The target was a DUF1289 domain-containing protein from Acetobacteraceae: MASPCIDVCRYDEATGWCLGCGMTRKDKKHWKKEKERRPEIRAVLPGRLAELAAAGAATGKAAGKKKKKRQPDGPPAPDAAP

The starting antibody Fv, with VH and VL each numbered sequentially: VH: QVQLVQSGAEVKKPGASVKVSCKASGYTSEYTNFNWMRQAPGQGLEWMGWISPETGRRTYADKFQGRVTFTLDTSISTAYMELSRLRSDDTAVYYCAREEVPKDTGGITTIWGQGTLVTVSS VL: DVVMTQSPLSLPVTLGQPASISCRSSQSLDRNDFYTLLHWYLQKPGQSPQLLIYEVSNRASGVPDRFSGSGSGTDFTLKISRVEAEDVGVYYCMQTLQLPYTFGQGTKLEIK

Modelled complex:
Amino acid sequence: MASPCIDVCRYDEATGWCLGCGMTRKDKKHWKKEKERRPEIRAVLPGRLAELAAAGAATGKAAGKKKKKRQPDGPPAPDAAP
Amino acid sequence: QVQLVQSGAEVKKPGASVKVSCKASGYTSEYTNFNWMRQAPGQGLEWMGWISPETGRRTYADKFQGRVTFTLDTSISTAYMELSRLRSDDTAVYYCAREEVPKDTGGITTIWGQGTLVTVSS
Amino acid sequence: DVVMTQSPLSLPVTLGQPASISCRSSQSLDRNDFYTLLHWYLQKPGQSPQLLIYEVSNRASGVPDRFSGSGSGTDFTLKISRVEAEDVGVYYCMQTLQLPYTFGQGTKLEIK
Repeated sequence: MASPCIDVCRYDEATGWCLGCGMTRKDKKHWKKEKERRPEIRAVLPGRLAELAAAGAATGKAAGKKKKKRQPDGPPAPDAAP
Repeated sequence: QVQLVQSGAEVKKPGASVKVSCKASGYTSEYTNFNWMRQAPGQGLEWMGWISPETGRRTYADKFQGRVTFTLDTSISTAYMELSRLRSDDTAVYYCAREEVPKDTGGITTIWGQGTLVTVSS
Repeated sequence: DVVMTQSPLSLPVTLGQPASISCRSSQSLDRNDFYTLLHWYLQKPGQSPQLLIYEVSNRASGVPDRFSGSGSGTDFTLKISRVEAEDVGVYYCMQTLQLPYTFGQGTKLEIK
């Protein structure tokens, strides 16, 4: 299974999701070392990227176009646990 | 056997709330989202949002923001959807769904609950 | 919101003949070279929907190879090479590129 990583090394501060591919640093480590986890990791990535884009982040290849510190434009706050 | 079993049908009056449960059993993954959809009689499917068991984050379609709440009790592997201030046009079958990767095939599938009919009438 | 438009909405077919269903999105569903986020579901009579095809052309686990998907950008097609009685139901395309996720109106396939 091809890696979803596109060499964008920027992460959303609130979620820890990579702006390029949606993987966390932990997911990238698991992808590399535990091949059996790859389908489950891949399954959640489109949803994460959709959520980031809805909050105004540049995602995918667009996330790597500029050398600027990521500035939150009002990303959705994580829901508080009830 | 991977299953999602939902609570039974409900009849409600306008203005009331309903809470639908979705119990997961047999799952090999602990972090795939619980999605919620609905289908009004004779209509197509409508996505309502999800809750992540991995992070606890809830994502709601804007149409339902402020009226719907997703919760999760991980100790019994059960997700809940509560919809408040019910209207007659909330009459629908409500579904939960999760992605699953069966270990023996390695393929992806989506498992859906059997659906819960919620009827809103005066 | 991304609008998903299916055609036809009603599809009577003869057993053993091919069938084709079109889905068009109001904007491209290509995320990048890696993802085109268009999926197909079948809802058989009286049942919950089941996943047929994910990401344009990948058959879900357990789906027969007479089902195939194709397309890119905004135009997508589901094909059934030889329709069987068990294929009766309503077919939906779905996009997962943008929130809210949206479905097409459905295509009802019937045996004539």

All structures and outcomes described here were computed, not measured in an experiment.

## Mutant 1: VL Glu55

By the model's reckoning, VL Glu55 to Asp gave about as good a binder as the starting design, which remained the incumbent. The shorter acid in CDR-L2 kept the salt bridge to target Arg42, suggesting that charge mattered more than reach. New packing elsewhere, including VH Thr55 against target Trp17, brought no clear advantage.

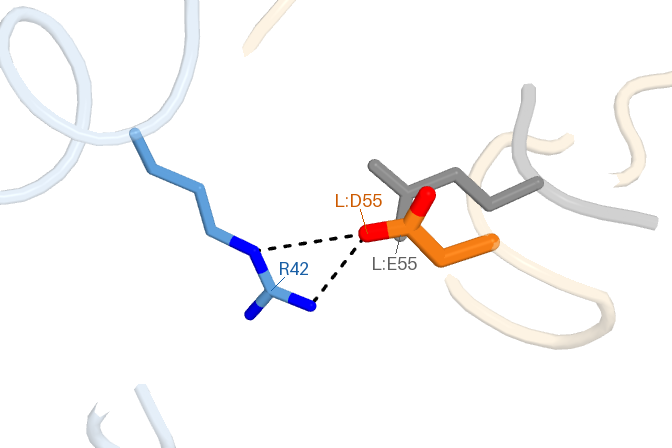
VL Glu55 to Asp beside target Arg42, with the old side chain gray, the new one orange and the target blue. Each close-up shows one of several predicted models, with close polar atoms joined by dashes; the discussion ignores those that don't recur across predictions.

## Mutant 2: VH Gly106 and VL Tyr35

Following VH Gly106 to Glu and VL Tyr35 to His, predicted affinity turned out far lower, and the incumbent stayed. The CDR-H3 glycine had grazed target Pro39, while the CDR-L1 tyrosine had rested on target Pro46. The mutant could not be placed reliably, so its contacts offered no explanation.

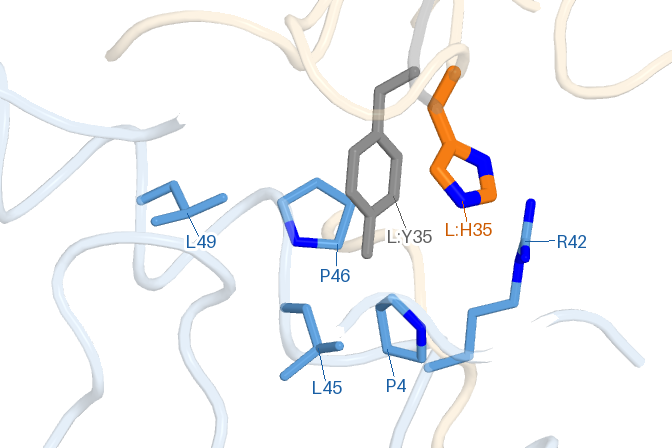
VL Tyr35 to His, overlaid on the incumbent's pose, near target Pro4, Arg42, Leu45, Pro46 and Leu49.

## Mutant 3: VH Arg57 and Arg58

VH Arg57 to Lys with VH Arg58 to His produced weaker predicted binding and was dropped. In CDR-H2, Arg57 had formed a salt bridge with target Glu51, whereas Arg58 had no lasting contact. Lysine keeps the charge but lacks arginine's broad hydrogen-bonding group. That may have mattered, but the mutant's pose was uncertain and neither edit was tested alone.

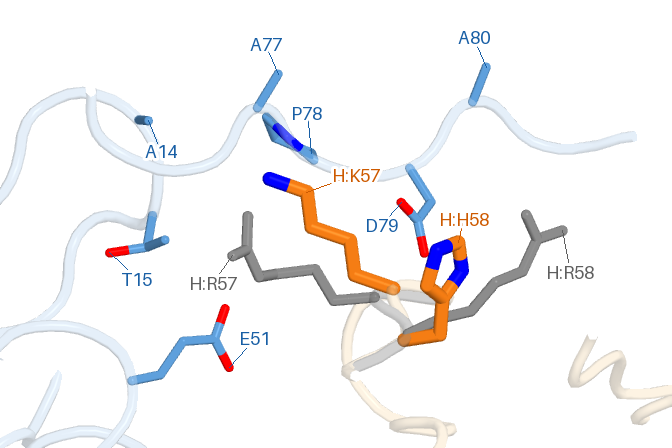
VH Arg57 to Lys and Arg58 to His, overlaid on the incumbent's pose, with target residues including Thr15, Glu51 and Asp79.

## Mutant 4: VL Arg31

For VL Arg31 to Leu, the computed verdict was greatly improved binding, and this mutant became the incumbent. The CDR-L1 arginine had leaned on target Leu49; leucine covered both Leu49 and Pro46. Nearby, VL Phe34 and Tyr35 gained hydrogen bonds to target Arg42, each involving backbone. A nonpolar side chain probably suited this hydrophobic patch of helix better than a charged one, letting the loop settle against it.

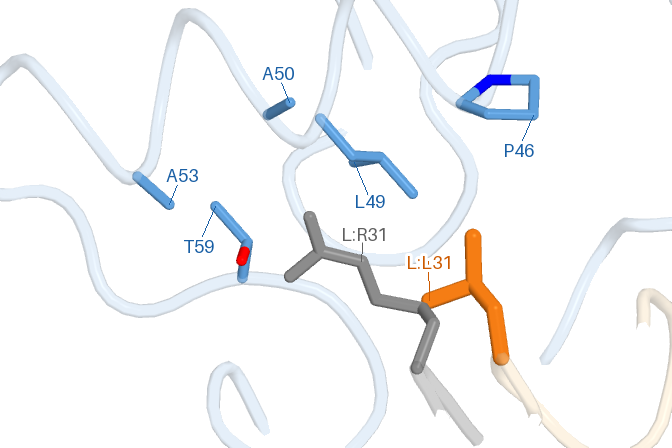
VL Arg31 to Leu among target Pro46, Leu49, Ala50, Ala53 and Thr59.

## Mutant 5: VL Asp33

With VL Asp33 to Leu, modelled engagement of the target waned relative to the new incumbent, so the edit was discarded. Aspartate had made a salt bridge with target Lys61, and leucine found no stable partner. Although close in sequence to VL Leu31, this position apparently called for charge.

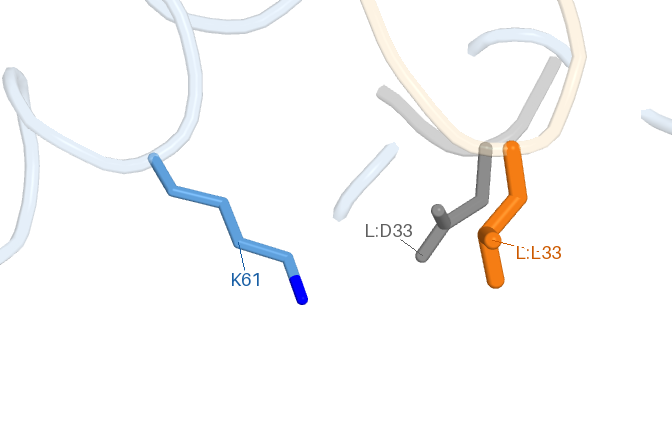
VL Asp33 to Leu beside target Lys61.

## Mutant 6: VH Ser52 and VL Leu37

Taken together, VH Ser52 to Glu and VL Leu37 to Tyr were predicted to disfavor binding strongly, and neither was kept. The serine had made no consistent contact, while the leucine had sat against target Pro46. Tyrosine might have crowded that spot, or glutamate repelled target Glu51, but without a dependable pose both ideas remained guesses.

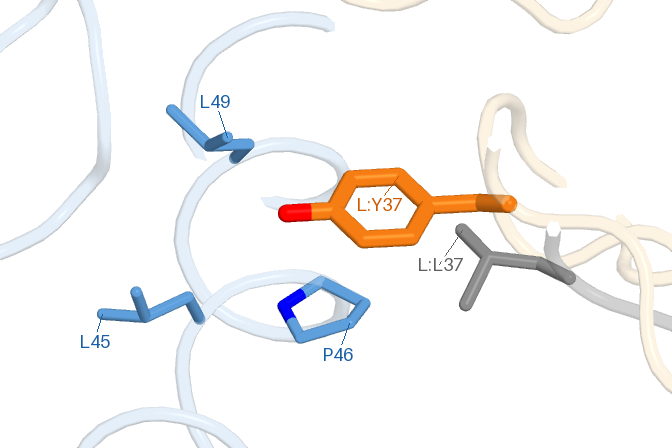
VL Leu37 to Tyr near target Leu45, Pro46 and Leu49.

## Mutant 7: VH Ser52 and Pro102

The model judged the mutant carrying VH Ser52 to Thr and VH Pro102 to Ile a stronger binder, and it became the incumbent. Neither position, in CDR-H2 and CDR-H3 respectively, touched the target consistently before or after, and VH Glu54 lost its salt bridge to target Arg48. The contacts did not explain the gain, which belonged to the pair.

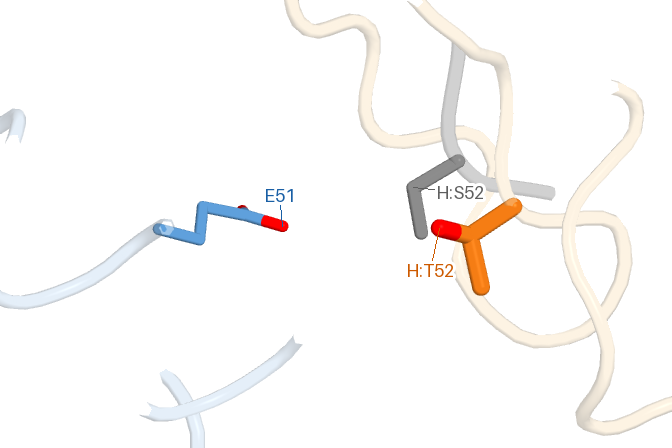
VH Ser52 to Thr near target Glu51.

## Mutant 8: VH Thr59 and Lys103

After VH Thr59 to Arg and VH Lys103 to Arg, computed affinity came out far lower, leaving the incumbent in place. The threonine had only brushed target Glu51, and the lysine had no regular partner. VH Arg59 now formed a salt bridge with target Glu51, as did VH Arg103 with target Glu40. However, the binder shifted, separating VH Trp50 from target Gly47, VL Leu31 from target Pro46 and VL Asn32 from target Ile6. The new charge pairs seemingly could not repay the lost packing.

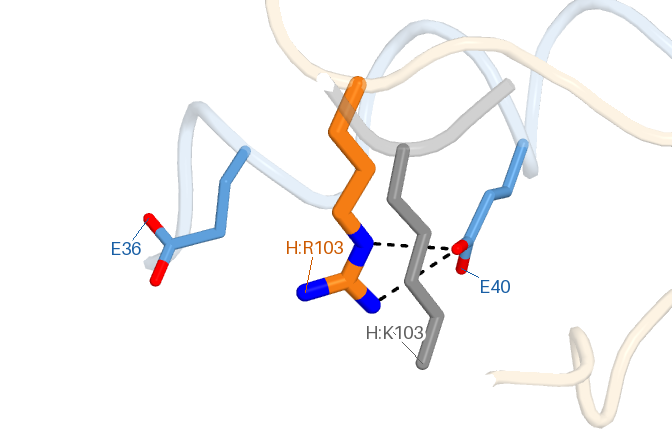
VH Lys103 to Arg near target Glu36 and Glu40.

## Mutant 9: VL Phe34 and Tyr35

VL Phe34 to Pro with VL Tyr35 to Arg yielded weaker modelled binding and was set aside. Phenylalanine had covered target Ala2, Ser3, Pro4 and Arg42; proline scarcely reached Arg42. The new arginine preserved tyrosine's packing against target Arg42 and Pro46 and its hydrogen bond to the Arg42 backbone, but brought like charges together. Either lost coverage or repulsion could have contributed.

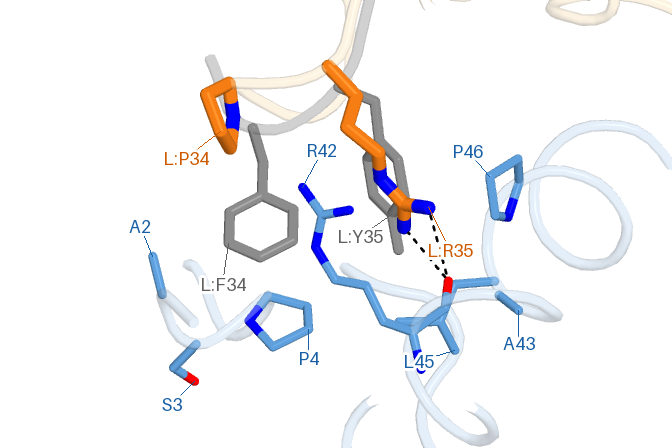
VL Phe34 to Pro and Tyr35 to Arg, with target residues including Ala2, Ser3, Pro4, Arg42 and Pro46.

## Mutant 10: VH Glu99 and Ile102

The verdict on VH Glu99 to Lys with VH Ile102 to Pro was much worse predicted binding, and the incumbent stood. Position 102 still made no lasting contact, while lysine, unlike glutamate, hydrogen-bonded to the backbone of target Ala43 and Ala81. The pose moved, costing VH Trp50 its contact with target Gly47 and VL Asn32 its hold on target Ile6 and Gly20. Those losses may have outweighed the new bonds.

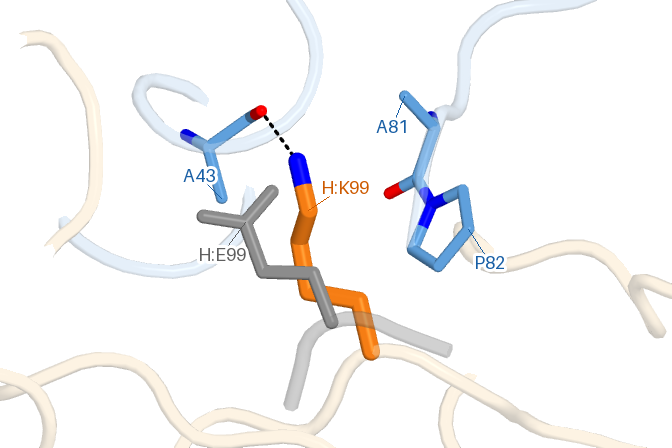
VH Glu99 to Lys with target Ala43, Ala81 and Pro82.

## Mutant 11: VH Ile108 and VL Asn32

With VH Ile108 to Tyr and VL Asn32 to Thr, predicted engagement fell sharply, and both edits were dropped. Either side chain at VH 108 lay against target Ala43. The asparagine, however, had nestled against target Ile6 and Gly60 and hydrogen-bonded to the backbone of target Gly20 and Lys61, whereas threonine merely skimmed Gly20. Losing the amide looked the likelier cause, though it was not tested alone.

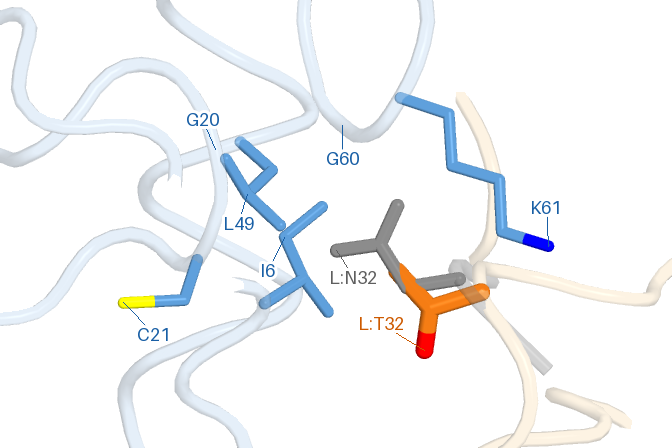
VL Asn32 to Thr among target Ile6, Gly20, Cys21, Leu49, Gly60 and Lys61.

## Mutant 12: VL Gln98

On its own, VL Gln98 to Arg appeared in the model to disfavor binding heavily, and was not kept. This CDR-L3 position exchanged a glancing contact with target Ala50 for equally faint ones with Ala53 and Thr59. The binder moved, VL Leu31 left target Pro46, and VL Asn32 lost its hydrogen bonds to the target backbone, suggesting indirect damage through CDR-L1.

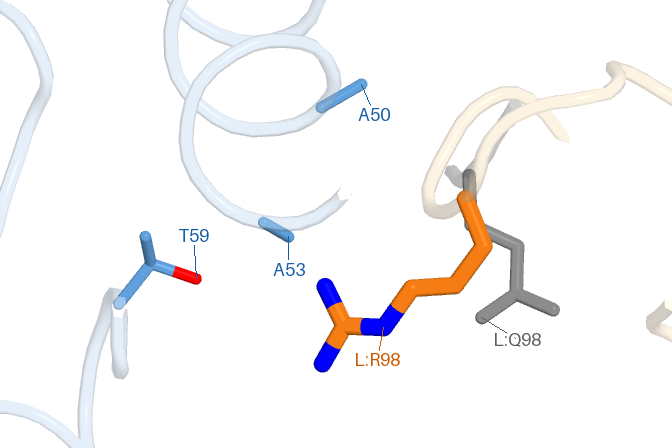
VL Gln98 to Arg near target Ala50, Ala53 and Thr59.

## Mutant 13: VH Tyr31

By the model's estimate, VH Tyr31 to Gly made a far weaker binder than the incumbent, which was retained. The CDR-H1 tyrosine had lightly touched target Val44 and Arg48; glycine grazed only Val44. Again the pose changed, breaking the same VL Leu31 and Asn32 contacts. Replacing a ring with flexible glycine may have loosened a loop that helped position the binder.

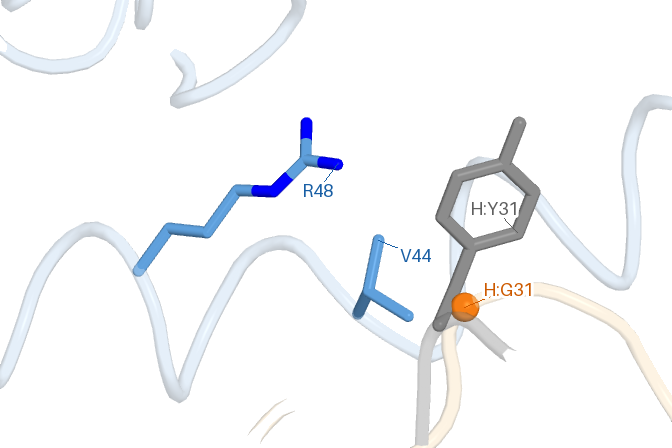
VH Tyr31 to Gly near target Val44 and Arg48.

## Mutant 14: VL Phe34 and Glu55

Expected affinity after VL Phe34 to Asn and VL Glu55 to Leu was far lower, so the incumbent stayed. Asparagine gave up phenylalanine's packing against the target's N-terminus and Arg42. Leucine traded the salt bridge with target Arg42 for contact with Pro46, and the binder shifted. Stripping Arg42 of these partners plausibly contributed.

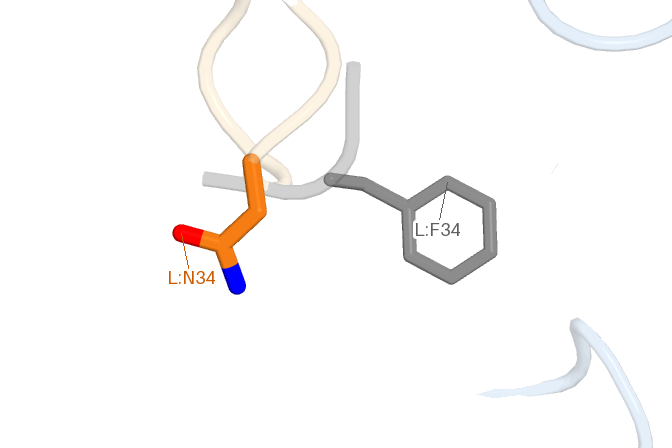
VL Phe34 to Asn, with the incumbent overlaid on the new pose and no target residue close enough to draw.

## Mutant 15: VH Gly107 and VL Phe34

VH Gly107 to Thr with VL Phe34 to Ile left predicted binding essentially unaltered, and the incumbent remained. VH 107 made no persistent contact in either form. Isoleucine covered less of the target's N-terminus than phenylalanine, but still met Pro4 and made a backbone hydrogen bond with target Arg42. In this pairing, another bulky hydrophobic residue apparently sufficed.

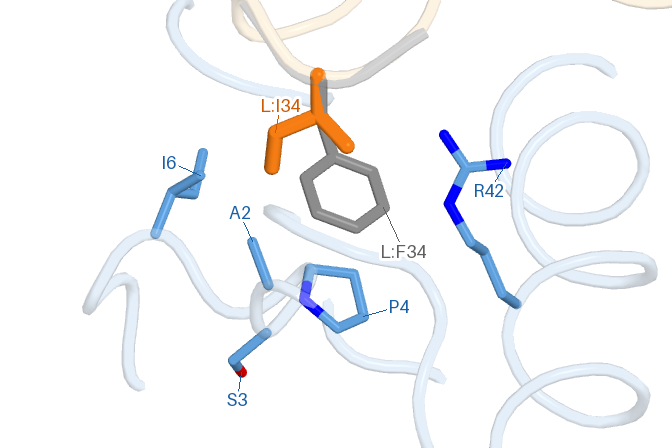
VL Phe34 to Ile with target Ala2, Ser3, Pro4, Ile6 and Arg42.

## The final design and the target's preferences

The best design was mutant 7, carrying VL Arg31 to Leu, VH Ser52 to Thr and VH Pro102 to Ile. It was predicted to bind far better than the start.

Its sequence: VH: QVQLVQSGAEVKKPGASVKVSCKASGYTSEYTNFNWMRQAPGQGLEWMGWITPETGRRTYADKFQGRVTFTLDTSISTAYMELSRLRSDDTAVYYCAREEVIKDTGGITTIWGQGTLVTVSS VL: DVVMTQSPLSLPVTLGQPASISCRSSQSLDLNDFYTLLHWYLQKPGQSPQLLIYEVSNRASGVPDRFSGSGSGTDFTLKISRVEAEDVGVYYCMQTLQLPYTFGQGTKLEIK

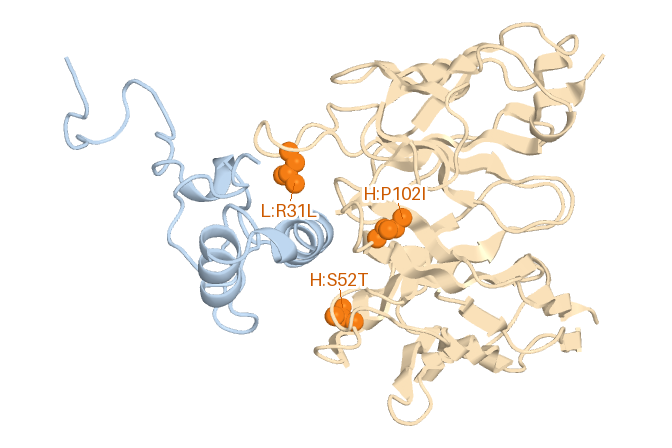
The final complex, with the target pale blue, the binder pale orange and side chains that differ from the start as orange spheres.

The predictions favored an interface built around CDR-L1. They preferred leucine at VL 31 against target Pro46 and Leu49, and an acid at VL 33 facing target Lys61. Either acid served at VL 55, opposite target Arg42. Paired edits suggested, less firmly, keeping asparagine at VL 32 for the target backbone, a bulky hydrophobic residue at VL 34, VL Tyr35 and Leu37 on target Pro46, and VH Arg57 opposite target Glu51. VH Thr52 and Ile102 were favored together, for no visible reason.

The predictions disfavored glycine at VH 31 and arginine at VL 98, although both positions made only marginal contact. Every mutant that settled into a shifted pose lost CDR-L1 contacts and fared far worse, so the thing to avoid was gaining salt bridges or hydrogen bonds at the expense of that loop's fit.